# Side-chain substitutions in a minibinder for a Paenibacillus prophage protein

The target was a prophage protein from Paenibacillus.

Target sequence: MKKRGLTCEIPNERGRFLGDLLQPFDTAAYDWYNGGEEAYFCNEEIITDPLFPNQLFDMDGVVLKDIVENNEYYIIFADLKAFPKGTKVVNVQTYEEYVKSDCQFVLIIVDCVYAAVYCKDQDKLAELYLNAQSQGYSNVQYTTDENDFRTRLSAW

Starting binder sequence: MSEKEKKQLAIIAAAAKQFIAENDKYIEALENGESYSSEEIAAQGKRASYFFRRFVALVDYYKKVYN

Folding the sequences together gives this model.
């Protein structure tokens, strides 16, 4: 059975959940599409600035890794898509587009809680699955060709 | 009220304004449906819904911090 990705539910609170979910993935080795500013830095529980600056639709993975691993933030929506360096970063919006593109990885957070991950590398997907379980997230499940009902690969 | 709390309220206010702007576009598309495709109307509705949910999330977080 071919696995597309995984879904899980993260806590509805401030934290480092983007960095935590991405732990097994080589984030810095990619360029990233960023689909929106729907996460905010937190300093002593206080929401401050947007996590991703405006106009940063094509973000170096080194920058992304630093942001998500070294800060606390509150996530409402996230839409992050990884492309090999030297390829064009685009907003793939369907599973078919993702499969046909150079995009290797998709991370979407919806409504503070619902995480969806797609990953072409099957060994890495297994590591991401075990990582999500070890973090104690709820309802960690593989997404397969048979159970994937998501119509769009976007946070909105 | 502290400066930190004022900043959070300003973020909430900006979110409310963005929601209203996108919802007004949705209402306009619904009222003038002959000028828009069904896909355009649906997309604007999803966009308004997205900014509503963002606004609600920010209000809920503020209440957790200050209540």
């Amino acid at each position: 059975m071919k696995k597309r990705g995984l879904t899980c539910e993260i806590p509805n609170e401030r934290g480092r959940f983007l960095g935590d979910l991405l732990q097994p993935f080589d984030t810095a080795a990619y360029d990233w599409y960023n689909g929106g500013e729907e996460a905010y830095f937190c300093n002593e529980e206080i929401i401050t600035d947007p996590l991703f600056p405006n106009q940063l639709f094509d973000m170096d993975g080194v920058v992304l890794k630093d942001i998500v691993e070294n800060n606390e933030y509150y996530i409402i929506f996230a839409d992050l898509k990884a492309f090999p360096k030297g390829t064009k970063v685009v907003n793939v919006q369907t599973y078919e587009e993702y499969v046909k593109s150079d995009c290797q990885f998709v991370l979407i957070i919806v409504d503070c809680v619902y995480a969806a991950v797609y990953c072409k590398d099957q060994d890495k997907l297994a590591e991401l699955y075990l990582n999500a379980q070890s973090q104690g997230y709820s309802n960690v499940q593989y997404t397969t060709d048979e159970n994937d009902f998501r119509t769009r690969l976007s946070a909105w | 009220m502290s400066e930190k709390e004022k900043k959070q309220l300003a973020i909430i206010a900006a979110a409310a304004k963005q929601f209203i702007a996108e919802n007004d576009k949705y209402i306009e598309a619904l009222e003038n449906g002959e000028s828009y495709s069904s896909e355009e109307i649906a997309a604007q509705g999803k966009r308004a819904s997205y900014f509503f949910r963002r606004f609600v999330a920010l209000v809920d977080y503020y209440k957790k911090v200050y209540n």

All structures and effects on binding described here were computed, and none was measured.

## Around the target's R152 and W156

The first mutant carried R47E, in the binder's second helix, and the modelled interaction got weaker. The binder's R47 had rested against the target's W156, whereas the glutamate could not be placed with confidence. Arginine can lay its flat, positively charged end against a tryptophan ring, and a shorter, negative side chain was probably a poor stand-in. The starting sequence remained the best design so far.

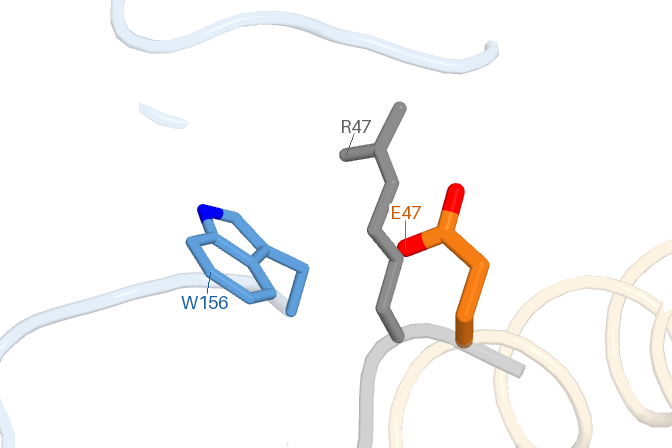
The binder's R47E is shown beside the target's W156, with the old side chain in gray, the new one in orange and the target in blue. Dashes in these pictures mark polar contacts in a single prediction; the discussion ignores those that don't recur across predictions.

One position earlier in the binder, K46R was predicted to be helpful. The lysine had made no lasting contact with the target, but the arginine lay against the target's R152 and W156. Elsewhere, the binder's R53 settled against its salt-bridge partner, the target's D111. Bringing R46 close to another positive residue might have been costly, but arginines can stack with each other and with aromatic rings, and that packing plausibly outweighed the repulsion. K46R was carried forward.

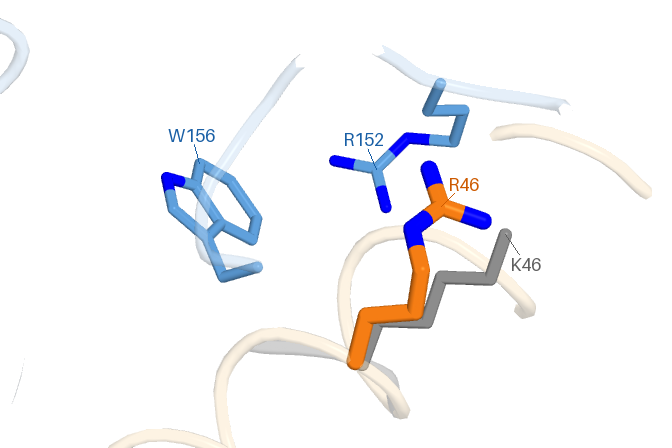
The binder's K46R is shown with the target's R152 and W156.

A43F, a turn further back along the same helix, left the modelled interaction about as strong as before. The binder's alanine had only grazed the target's W156, and the phenylalanine made fuller contact with it. The added contact brought no evident benefit, and the substitution was not kept.

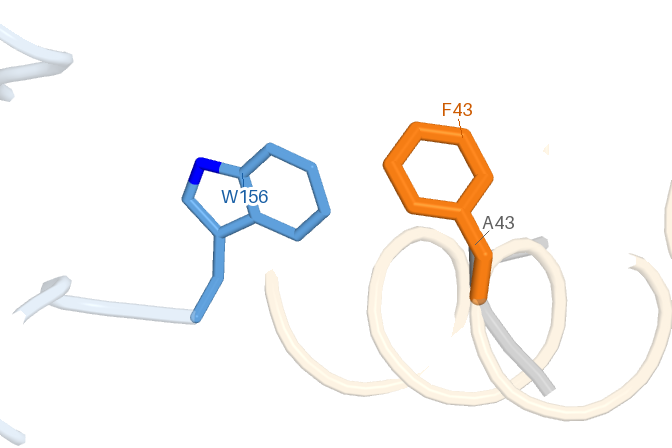
The binder's A43F is shown next to the target's W156.

## The binder's C-terminal end

With Y66F, the binder was superior by the score to the best design so far. In that design Y66 had only brushed I46, a strand residue of the target, while F66 sat against it. The two rings differ only by tyrosine's hydroxyl, so removing this polar group may have let the ring fit more comfortably beside the nonpolar isoleucine. Y66F joined K46R in the best design so far.

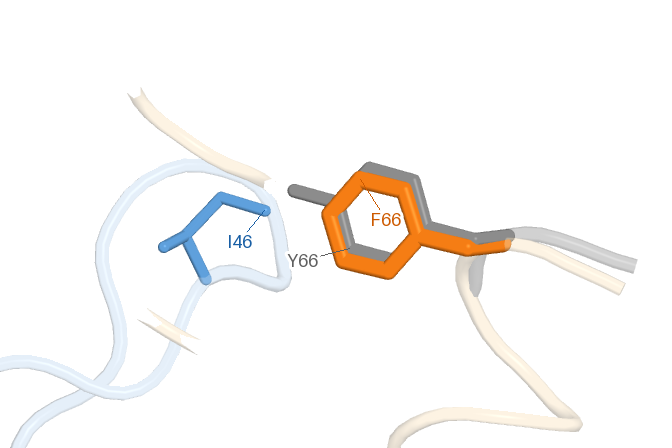
The binder's Y66F is shown with the target's I46.

The nearby substitution K64Q was predicted to be harmless, though it offered no gain. Both lysine and glutamine at this binder position formed a hydrogen bond to the backbone of the target's N12, in a loop. Either side chain can donate such a bond, which suggested that the positive charge mattered little here. The binder kept K64.

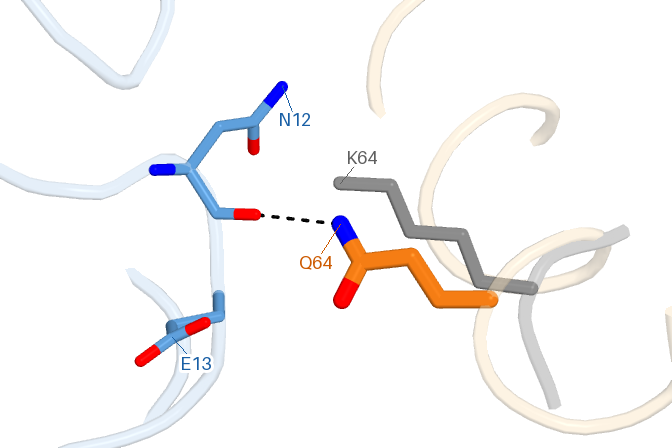
The binder's K64Q is shown near the target's N12 and E13.

## The second helix against the target's loops

R47E was tried again, now alongside K46R and Y66F, and it was inferior by the score. This time the glutamate touched the target's W156, as the arginine had. The losses lay nearby: the binder's R46 no longer leaned on the target's R152, and the binder's Y50 parted from the target's A155. R47 therefore seemed to help position its neighbours, and it was retained.

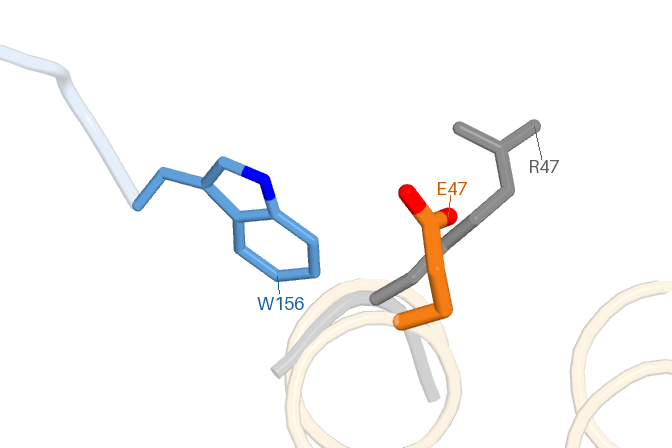
The binder's R47E is shown against the target's W156.

The next mutant, A57L, made the modelled interaction much weaker. The binder's small alanine had fitted against the target's I76, and leucine extended to the target's D111 and C112 as well. The binder's Y50 gained a hydrogen bond to the target's E38, but the binder's K4 lost its salt bridge to the target's E44. The binder's R53 and Y61 also lost their packing against the target's D111 and E45, respectively. Such scattered changes suggested that leucine was too large for the space and shifted the binder. A57 stayed.

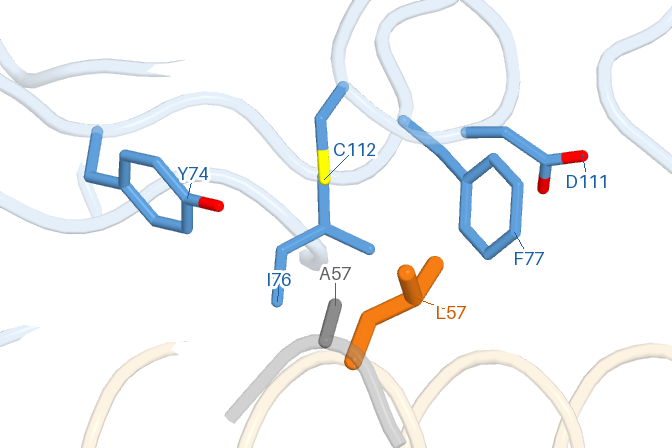
The binder's A57L is shown among the target's Y74, I76, F77, D111 and C112.

Back at binder position 46, R46I was predicted to be harmful. Isoleucine removed the positive charge near the target's R152, but it scarcely reached either that residue or the target's W156. The binder's R47 lost its contact with W156 too. A short, branched side chain apparently could not span the gap as arginine had, and the mutant was set aside.

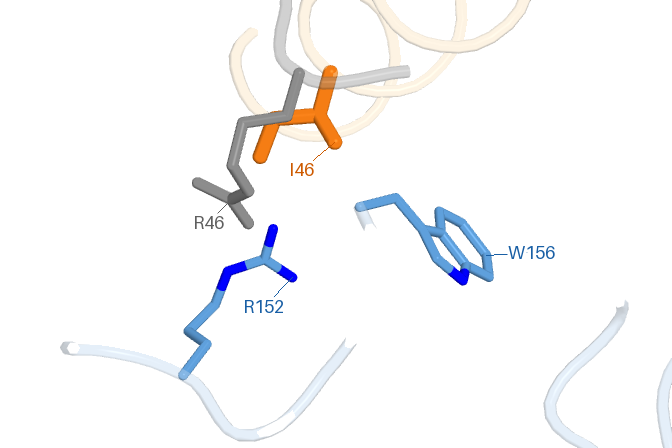
The binder's R46I is shown facing the target's R152 and W156.

R53F was far inferior by the score to the best design so far. The binder's R53 had lain against the target's F77 and D111 while forming a salt bridge with the aspartate. Phenylalanine touched the same residues but had no charge to offer. The likely cost was that an acidic group on the target lost its partner and faced a rigid, nonpolar ring instead. The substitution was dropped.

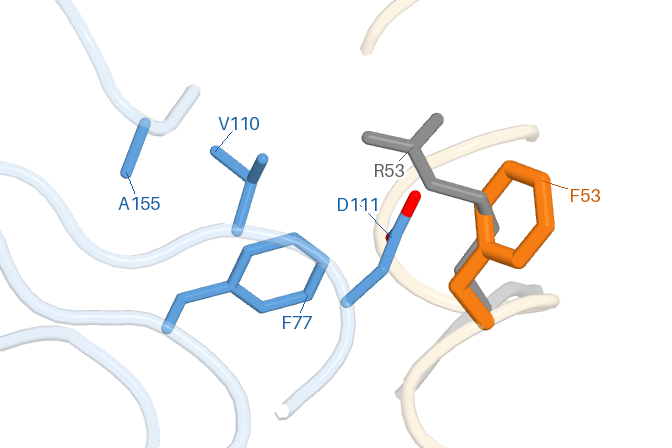
The binder's R53F is shown with the target's F77, V110, D111 and A155.

Reversing a binder charge with R46D weakened the modelled interaction. Aspartate formed a salt bridge with the target's R152, turning a pairing of like charges into an attractive one. However, it gave up the packing that arginine had provided against both R152 and the target's W156. Together with the lysine and isoleucine variants, this suggested that arginine's reach and broad, flat end counted for more here than complementary charge. R46 was retained.

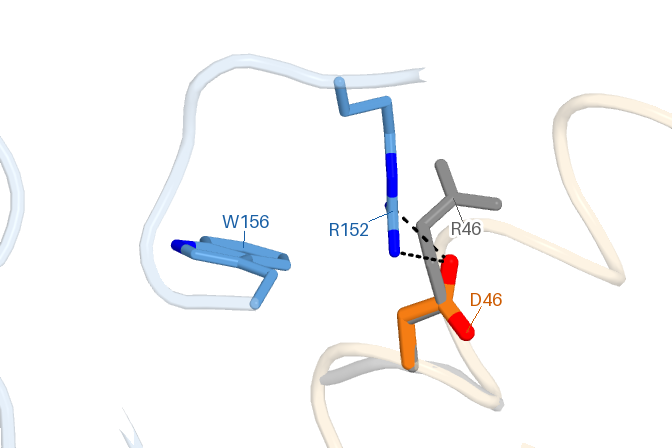
The binder's R46D is shown beside the target's R152 and W156.

The R53L mutant was inferior by the score. Leucine preserved the binder's contact with the target's F77 and D111, but the salt bridge disappeared, and the binder's Y50 lost touch with the target's A155. As with phenylalanine, nonpolar contact did not appear to replace the charge pair, so the best design so far was unchanged.

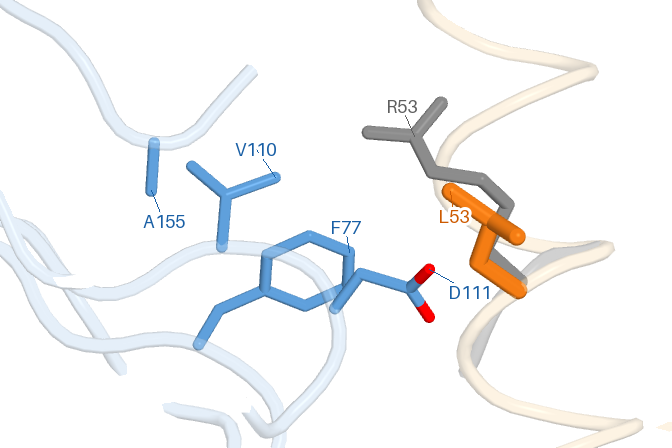
The binder's R53L is shown among the target's F77, V110, D111 and A155.

With R53I, the modelled interaction again got weaker, and the binder kept its arginine. Isoleucine also met the target's F77 and D111 without a salt bridge. That missing interaction was common to all three replacements and was the simplest explanation for their results. The contacts did not reveal why phenylalanine had cost more than leucine or isoleucine.

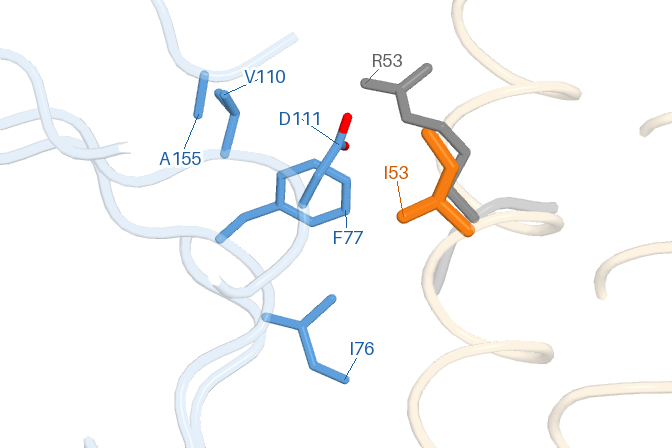
The binder's R53I is shown with the target's I76, F77, V110, D111 and A155.

A57Q placed a longer, polar side chain in the binder and was predicted to be very harmful. Glutamine kept alanine's contact with the target's I76 and reached the target's C112, while the binder's K7 gained contact with the target's T48. These additions did not themselves explain the decline. Since polar glutamine and nonpolar leucine both fared so poorly, size seemed a likelier cause than polarity. The mutant was discarded.

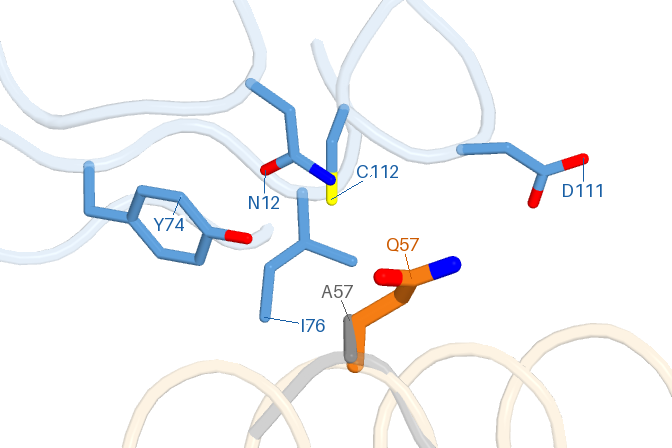
The binder's A57Q is shown near the target's N12, Y74, I76, D111 and C112.

A smaller step up in size, A57V, also left the modelled interaction much weaker. Valine met the target's Y74 and C112 in addition to I76. The binder's K7 gained a salt bridge to the target's D49, but the binder's Q8 and R53 lost their packing against the target's I46 and D111, respectively. Valine is less suited to helices than alanine, which may have contributed, although crowding best fitted all three larger residues. Alanine was kept.

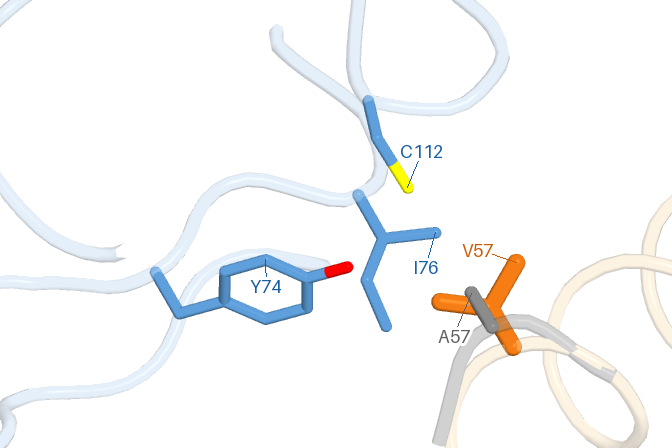
The binder's A57V is shown with the target's Y74, I76 and C112.

## Along the target from E38 to I47

R54N strengthened the modelled interaction. The binder's R54 had engaged only the target's E38, through packing and a salt bridge. Asparagine gave up the salt bridge but stayed in contact with E38, nestled against the target's I76 and F77, and formed a hydrogen bond to the target's Y40.

Other contacts appeared with it. The binder's Y50 formed a hydrogen bond to the target's E38, the binder's R46 formed one to the backbone of the target's W156, and I11 in the binder's first helix met the target's T48. A compact polar residue may have allowed the whole binder to seat better, repaying the loss of the charge pair. R54N was added to the best design so far.

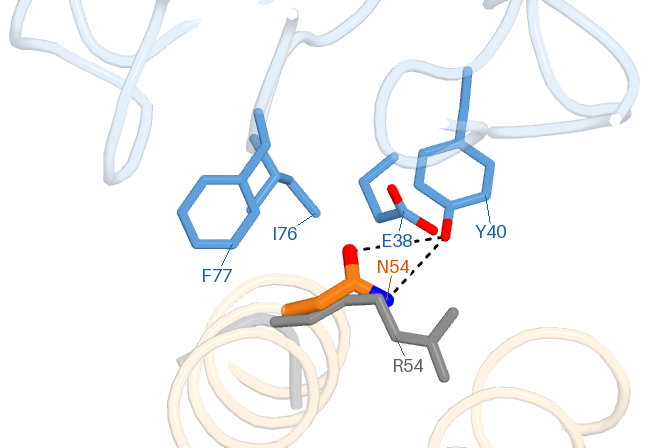
The binder's R54N is shown among the target's E38, Y40, I76 and F77.

Two turns further along the binder's helix, Y61M was predicted to be harmful. Tyrosine had lain against the target's E45, I47 and Y74 and made a hydrogen bond to the backbone of E45. Methionine held on to I47 and Y74 but lost E45 altogether. The binder's L58 picked up contact with the target's I47, while the binder's N54 drew away from the target's F77. A flexible, nonpolar chain probably could not do the combined work of a ring and a hydroxyl, and Y61 stayed.

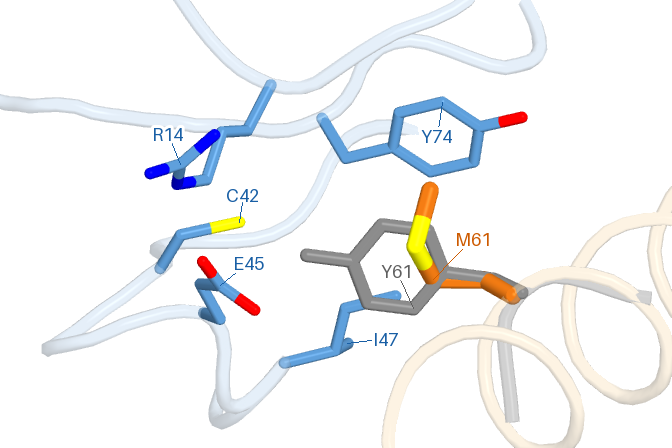
The binder's Y61M is shown with the target's R14, C42, E45, I47 and Y74.

F66L came out about level, by the score, with the best design so far. The binder's phenylalanine had rested on the target's I46, whereas leucine made no consistent contact with the target. The contacts did not explain why this loss was tolerated, and the result cast doubt on I46 packing as the reason for the earlier gain from Y66F. The absence of tyrosine's hydroxyl, shared by phenylalanine and leucine, may have mattered more. F66 was kept.

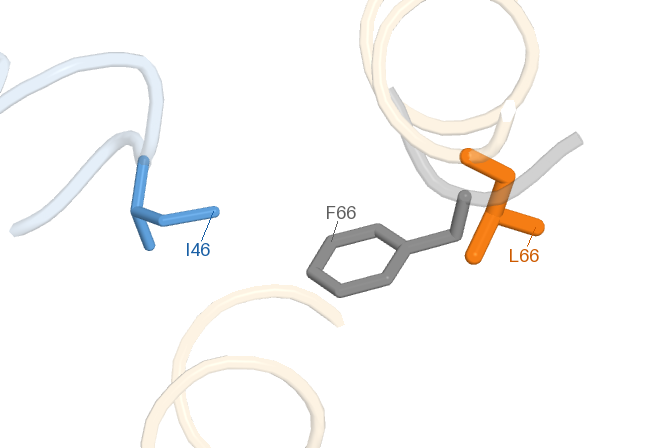
The binder's F66L is shown beside the target's I46.

## The interface as a whole

The best design overall carried K46R, R54N and Y66F, and it was far superior by the score to the starting binder.

Final binder sequence: MSEKEKKQLAIIAAAAKQFIAENDKYIEALENGESYSSEEIAAQGRRASYFFRNFVALVDYYKKVFN

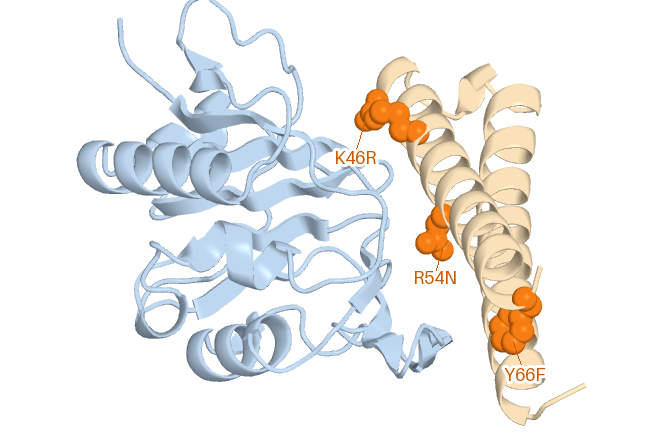
The whole final complex is shown with the target in pale blue, the binder in pale orange and the side chains that differ from the start as orange spheres.

The predictions favored a binder whose second helix carried most of the interface. Arginines at binder positions 46 and 47 suited the target's W156, and the binder's Y50 spanned the target's E38, F77, A155 and W156. Binder position 53 did best with a positive side chain paired to the target's D111, position 54 with a compact asparagine bonded to the target's Y40, and position 57 with alanine against the target's I76. Tyrosine was preferred at binder position 61, where it reached the backbone of the target's E45, while either phenylalanine or leucine served at position 66. The binder's K4, K7, Q8 and I11 lined the target's strand from I46 to D49, and the binder's L58 and V65 added nonpolar contacts, though these positions, like Y50, were never varied.

The predictions most strongly disfavored enlarging the binder's A57 or putting phenylalanine in place of its R53. They also argued against leucine or isoleucine at binder position 53, acidic residues at 46 or 47, isoleucine at 46 and methionine at 61. Overall they favored side chains that fitted the available space, since an extra contact or a new salt bridge did not reliably strengthen the modelled interaction.